A nanobody against Vibrio TonB, mutation by mutation

The target, the energy transducer TonB from Vibrio: SQGGGAQLAGSGGPTPLATFQPQMPRKAAKAGIEKGVVLLEFTVNARGAVGDIKVLKEQPRRLGLGRAARKTVSKWIFKPKLVDGKPVSSRLSQEIEFSTN

The starting nanobody: QVQLQESGGGLVQAGGSLRLSCAASGRTSSINGIGWFRQAPGKEREFVTAINRPGNLRNYADSVKGRFTISRDNAKNTAYLQMNSLKPEDTAVYYCAGSHRPASGDASTYAYWGQGTQVTVSS

Backbone model:
Amino acid sequence: SQGGGAQLAGSGGPTPLATFQPQMPRKAAKAGIEKGVVLLEFTVNARGAVGDIKVLKEQPRRLGLGRAARKTVSKWIFKPKLVDGKPVSSRLSQEIEFSTN
Amino acid sequence: QVQLQESGGGLVQAGGSLRLSCAASGRTSSINGIGWFRQAPGKEREFVTAINRPGNLRNYADSVKGRFTISRDNAKNTAYLQMNSLKPEDTAVYYCAGSHRPASGDASTYAYWGQGTQVTVSS
């Protein structure tokens, strides 16, 4: 809660503005998996765009889940983290669960 | 019209594990994001983790990633925080929070807050 554009007491973390779920990759679907999990780490820059994406965990591996998650989050848009009312770059960890249903 | 109640806190040795629960009651269908925040004595409340309503998008603070896991069971209107490899630095009162908006690390977006549960990690 603040007046103007400056926040002395509150720092907000990145807030999703436009996010969407990835689809299960065809390779994974043909392998018969019904659920998969990817843990990502990435930067939300001061303009709210995603960059510097690392895949920290991928289960199951080698079925395209990490690649699909990376491509999906690269298109997400955030309201960036605010420090004293100013947008700043920050790191965010995001776990994405893939499901056929 | 939504009430949140945390449970599962306690005293545990470093390296140990605890599982926190956040039970929601009232108009729970209006809740989208559920978050966990924590506050240690003399410090500001900080974000720990959050989960969206389908449960398939989960965020973690850097200080807990790889050690903590959030989940939710919408049929039971309950969210869970599994805390592994606990450190003395994790000592805090843990609060669950509910939002009408997508899950976020920004505490100001959460409309409902539990009373908190104490977690103490001894060395």

The site combined target strand residues, notably Leu92 to Glu97, with loop residues including Gly12, Gln21 and Trp76. The nanobody's CDR2 and adjoining framework paired with that strand through backbone hydrogen bonds, while CDR3 rested against target Gly12. Numbering is sequential along each chain, not by an antibody scheme. All structures and effects on binding described here were predicted by computer, not measured in a laboratory.

The first variant carried Asn59Gln in CDR2, where the asparagine had packed against target Leu92. It ranked far higher than the start and became the running best. The glutamine hydrogen-bonded to target Gln94, and binder Ser104 settled against target Pro16. The extra methylene probably brought the amide within reach of a polar partner.

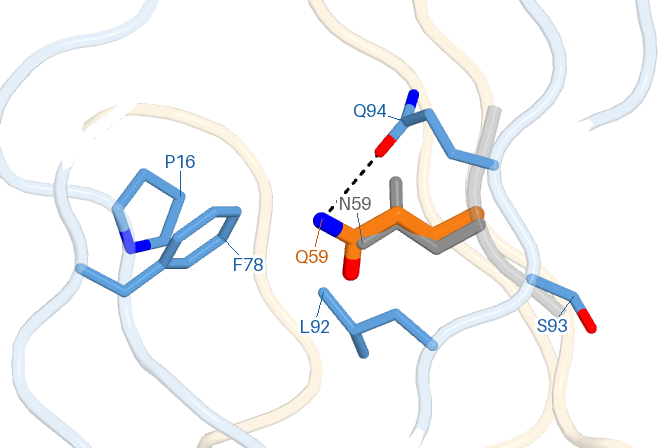
Asn59Gln near target Leu92 and Gln94, with the old side chain in gray, the new one in orange and target residues in blue. In every panel, a dashed line is a polar contact in that particular model; the description keeps to bonds found in a majority of the models.

Leu57Asn replaced a CDR2 leucine that lay against target Trp76 and Ile96. This variant ranked far lower than the running best, and no reliable binding mode emerged. An amide is similar to leucine in size, but presumably a poor partner for two hydrophobic side chains.

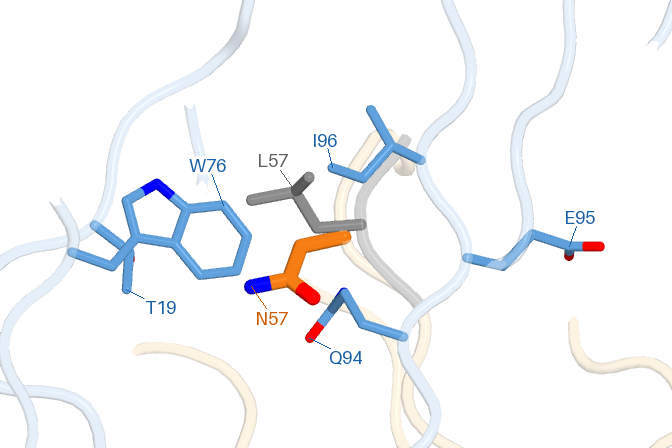
Leu57Asn, overlaid on the earlier pose, near target Trp76 and Ile96.

Next door, Arg58Asn changed a residue that made backbone hydrogen bonds with target Gln94 and Glu95, packed on Glu95, and formed salt bridges with Glu95 and Glu97. The ranking fell far, and the nanobody could not be placed with confidence. Short, neutral asparagine cannot form those salt bridges, which likely helped hold the paired strands together.

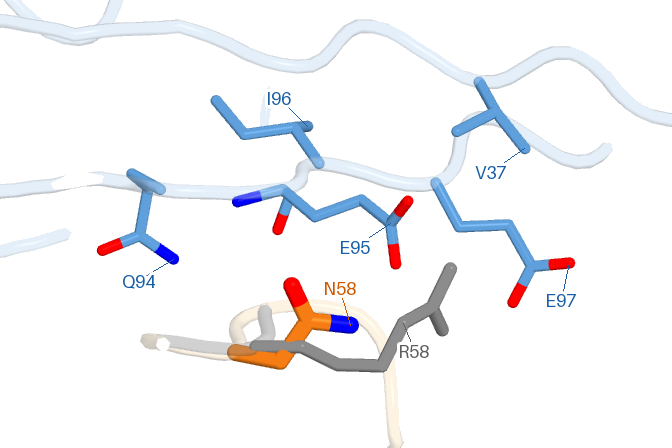
Arg58Asn, overlaid on the earlier pose, beside target Glu95 and Glu97.

In CDR3, Ser108Leu altered a serine with no steady target contact. It ranked lower. The leucine only grazed target Gln7. Binder Gln59 traded its hydrogen bond to target Gln94 for packing on Leu92, and binder Ser104 and Asp106 lost contacts with target Pro16 and Thr15, respectively. The larger side chain may have shifted the loop while burying little itself.

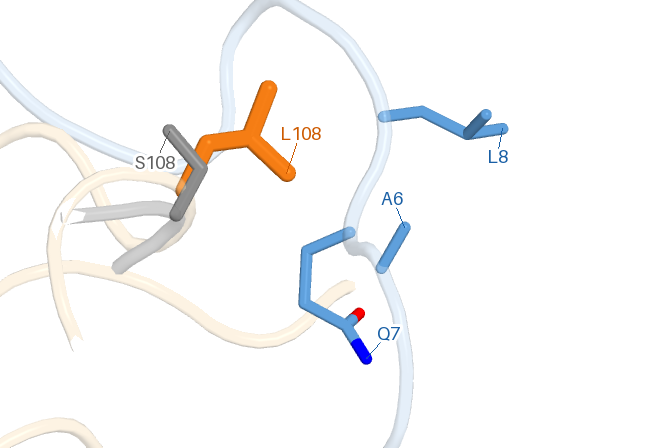
Ser108Leu near target Ala6, Gln7 and Leu8.

Leu57Ile put an isomer in place of the leucine touching target Trp76 and Ile96. The variant ranked below the running best. Isoleucine kept Trp76 but lost Ile96, and the backbone hydrogen bond from binder Arg58 to target Gln94 disappeared. Hydrophobicity alone seemed insufficient, since branching nearer the backbone changes where a side chain can reach.

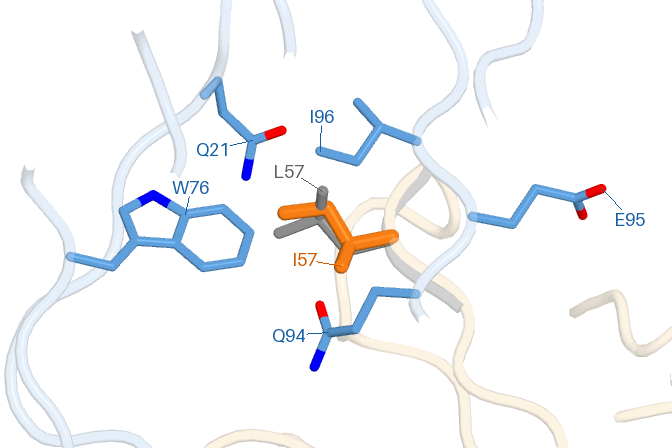
Leu57Ile with target Gln94, Trp76 and Ile96.

Arg58Glu reversed the charge of the arginine that bridged target Glu95 and Glu97. It ranked far lower and gave no dependable complex. A carboxylate here would forfeit both salt bridges and probably be repelled by the two glutamates.

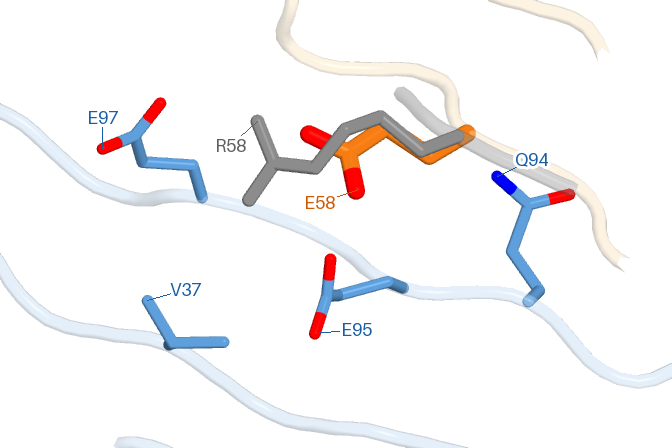
Arg58Glu, overlaid on the earlier pose, facing target Glu95 and Glu97.

Asn56Asp changed a CDR2 residue that hydrogen-bonded to target Gln21, packed against Gln21 and Glu97, and paired its backbone with Glu97. This variant ranked far lower, with its position on the target uncertain. Aspartate keeps the shape, so the likely costs were the lost side-chain hydrogen-bond donor and a negative charge next to Glu97.

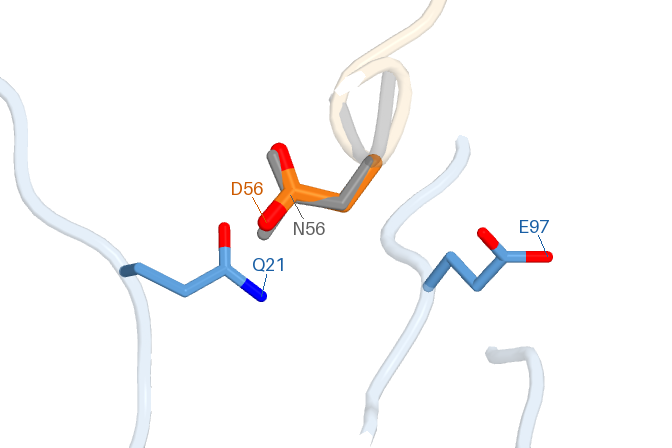
Asn56Asp beside target Gln21 and Glu97.

Gly105Trp added a large side chain to CDR3, where glycine had only brushed target Ser11 to Pro14. It ranked higher and was carried forward as the running best. The tryptophan packed against target Gly13, Pro16, Phe78 and Leu92, although binder Gln59 lost its hydrogen bond to target Gln94. Covering this largely nonpolar patch with an indole apparently outweighed that loss.

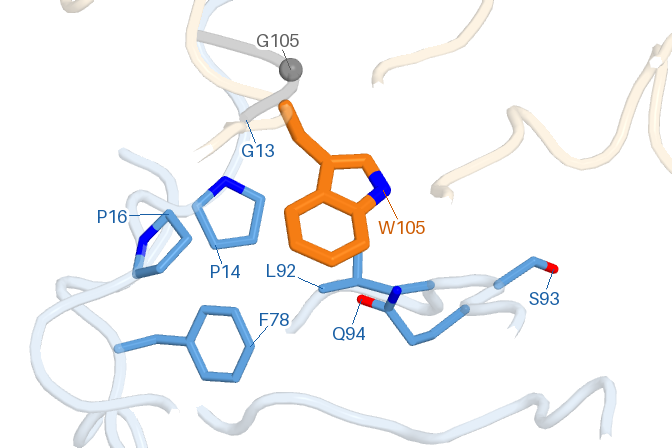
Gly105Trp among target Gly13, Pro16, Phe78 and Leu92.

Leu57Trp introduced the same side chain in CDR2, where the leucine now touched target Gln21 as well as Trp76 and Ile96. The variant ranked far lower, and no convincing arrangement was found. The space beside the paired strands was probably too tight for an indole.

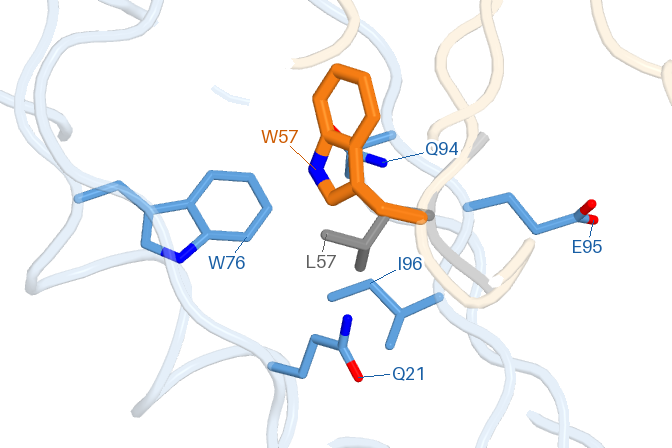
Leu57Trp, overlaid on the earlier pose, near target Gln21, Trp76 and Ile96.

Ala103Phe enlarged a CDR3 alanine that made only glancing contact with target Pro16. Ranking higher, it became the running best. The ring packed against target Pro16, Thr19 and Trp76, plausibly filling a surface that a methyl group had left open. Binder Gln59 regained its hydrogen bond to target Gln94 and packed against it, and binder Arg101 met target Thr15. In exchange, framework Tyr60 lost its contacts with target Ser93 and Glu95, and framework Lys65 left target Leu56.

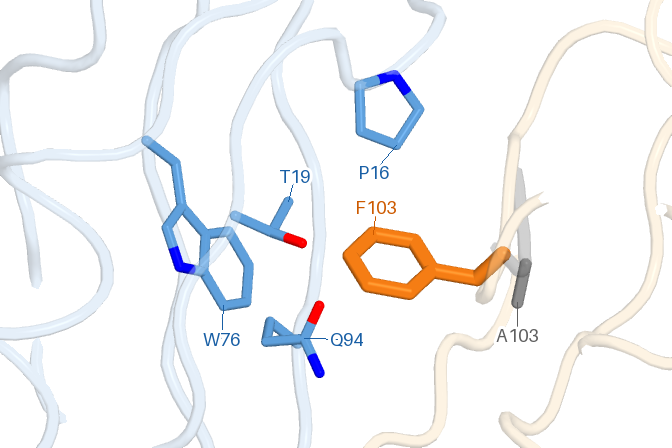
Ala103Phe with target Pro16, Thr19 and Trp76.

Pro102Leu replaced the neighboring proline, which had only skimmed target Thr19. This variant ranked lower. Leucine made just marginal contact with target Pro16 and Thr19. Binder Trp105 gained packing on target Pro16, but binder Arg101 and Phe103 came away from target Thr15 and Thr19, respectively. The proline's rigidity may have helped position its neighbors.

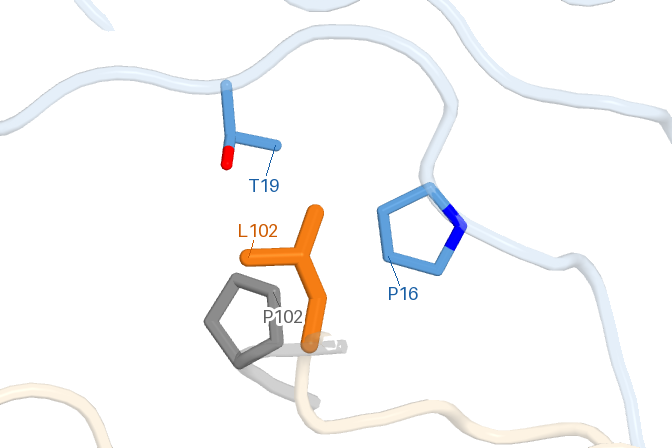
Pro102Leu near target Pro16 and Thr19.

Leu57Phe put a phenyl ring in place of the leucine against target Trp76 and Ile96. It ranked far below the running best, without a trustworthy docking. Together with the asparagine, isoleucine and tryptophan variants, this suggested a position selective for both nonpolar character and leucine's shape.

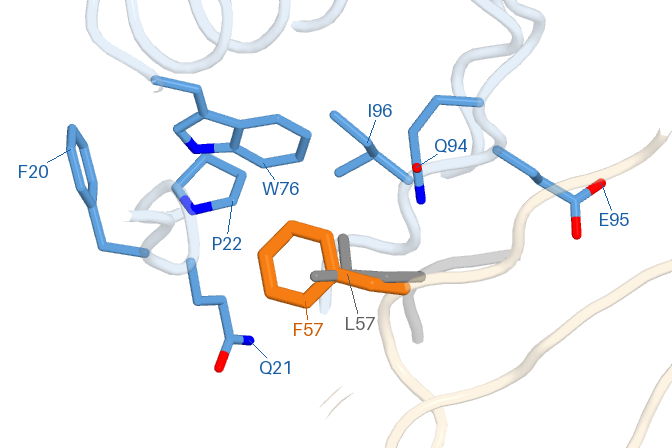
Leu57Phe near target Gln21, Trp76 and Ile96.

Phe103Tyr added a hydroxyl to the ring that lay on target Pro16, Thr19 and Trp76. The variant ranked lower. Tyrosine retained only Pro16. Binder Arg101 lost a hydrogen bond to the backbone of that target proline and binder Thr109 left target Thr15, though binder Tyr60 again packed on target Glu95. The hydroxyl may have found neither room nor a partner, displacing the ring.

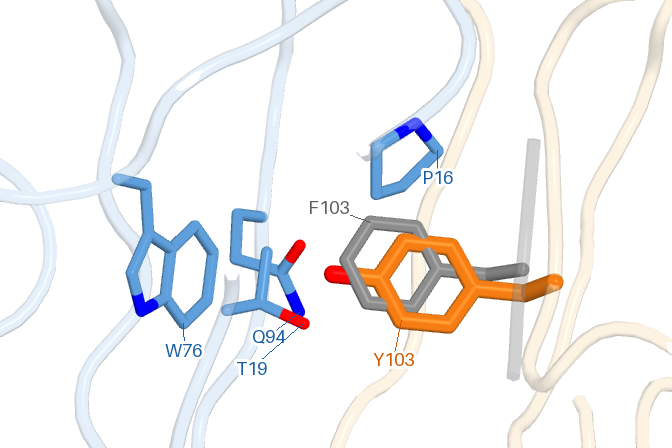
Phe103Tyr with target Pro16, Thr19 and Trp76.

Ser104Ile changed the CDR3 serine between the two aromatics, which lightly touched target Pro14, Thr15 and Pro16. It ranked far lower and yielded no well-defined complex. Such light contacts do not explain the drop, but a bulky, branched side chain might have crowded the target backbone or distorted the loop.

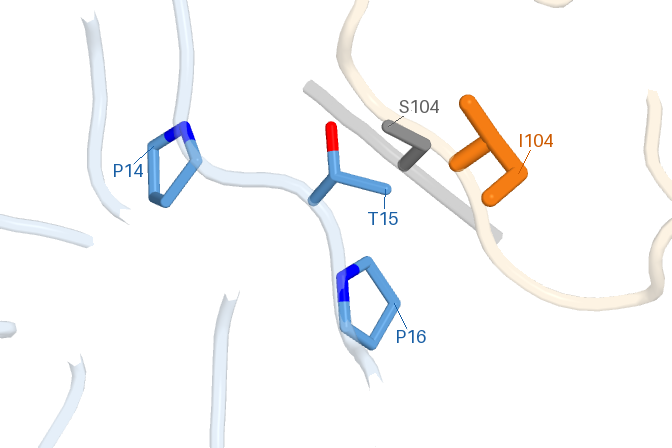
Ser104Ile beside target Pro14, Thr15 and Pro16.

Arg58Gln substituted a neutral amide for the arginine that paired with and packed on target Glu95 and formed salt bridges to Glu95 and Glu97. The ranking was far lower, and the binding mode was left unresolved. Glutamine reaches farther than asparagine, but all three replacements lacked the positive charge, making lost salt bridges the simplest common explanation.

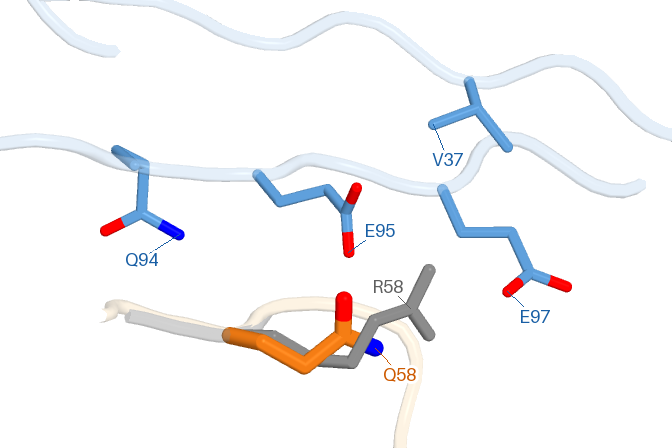
Arg58Gln, overlaid on the earlier pose, near target Glu95 and Glu97.

Asn52Thr altered a CDR2 asparagine at the fringe of target Gln21. This variant ranked far lower, with no credible placement on the target. The contacts offer little explanation, though the asparagine may have supported the shape of CDR2.

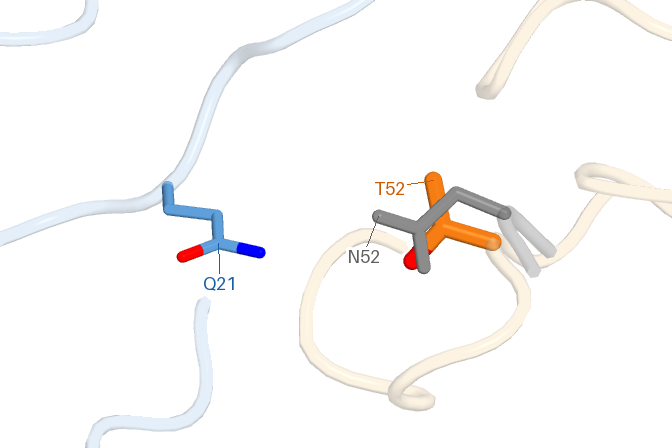
Asn52Thr near target Gln21.

The best design overall carried Asn59Gln + Ala103Phe + Gly105Trp. It ranked far higher than the start, and its interface was predicted with confidence.

Its sequence: QVQLQESGGGLVQAGGSLRLSCAASGRTSSINGIGWFRQAPGKEREFVTAINRPGNLRQYADSVKGRFTISRDNAKNTAYLQMNSLKPEDTAVYYCAGSHRPFSWDASTYAYWGQGTQVTVSS

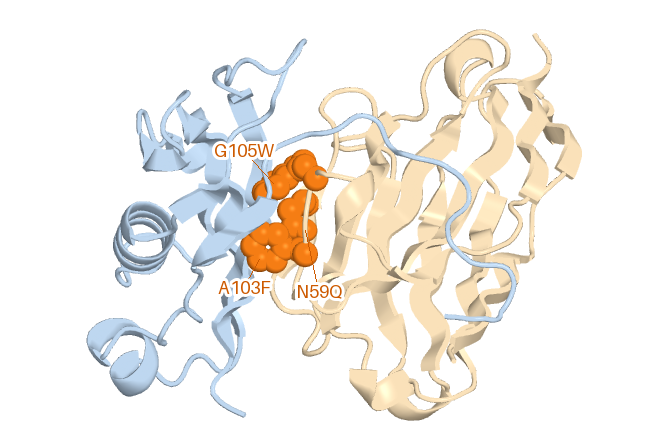
The final complex, with the target in pale blue, the nanobody in pale orange and the side chains that differ from the start as orange spheres.

The predictions favored a binder whose CDR2 ran along the target's Gln94 to Glu97 strand with closely matched side chains. Binder position 56 wanted a neutral amide for target Gln21, position 57 a leucine for Trp76 and Ile96, position 58 an arginine for Glu95 and Glu97, and position 59 a glutamine to reach Gln94. Framework Lys65 added a salt bridge to target Glu41, though neither it nor binder Asp62, close to the same glutamate, was varied.

In CDR3, the predictions favored aromatic rings on the target's nonpolar surfaces: phenylalanine at 103 against Pro16, Thr19 and Trp76, and tryptophan at 105, finally against Pro14, Phe78 and Leu92. They argued against acidic residues at 56 or 58, losing the positive charge at 58, polar, beta-branched or aromatic replacements at 57, and a hydroxyl on the ring at 103. Binder Asn52, Pro102, Ser104 and Ser108 made little direct contact, yet the one replacement tried at each lowered the ranking, so sparse contact was no sign that a position was free to change.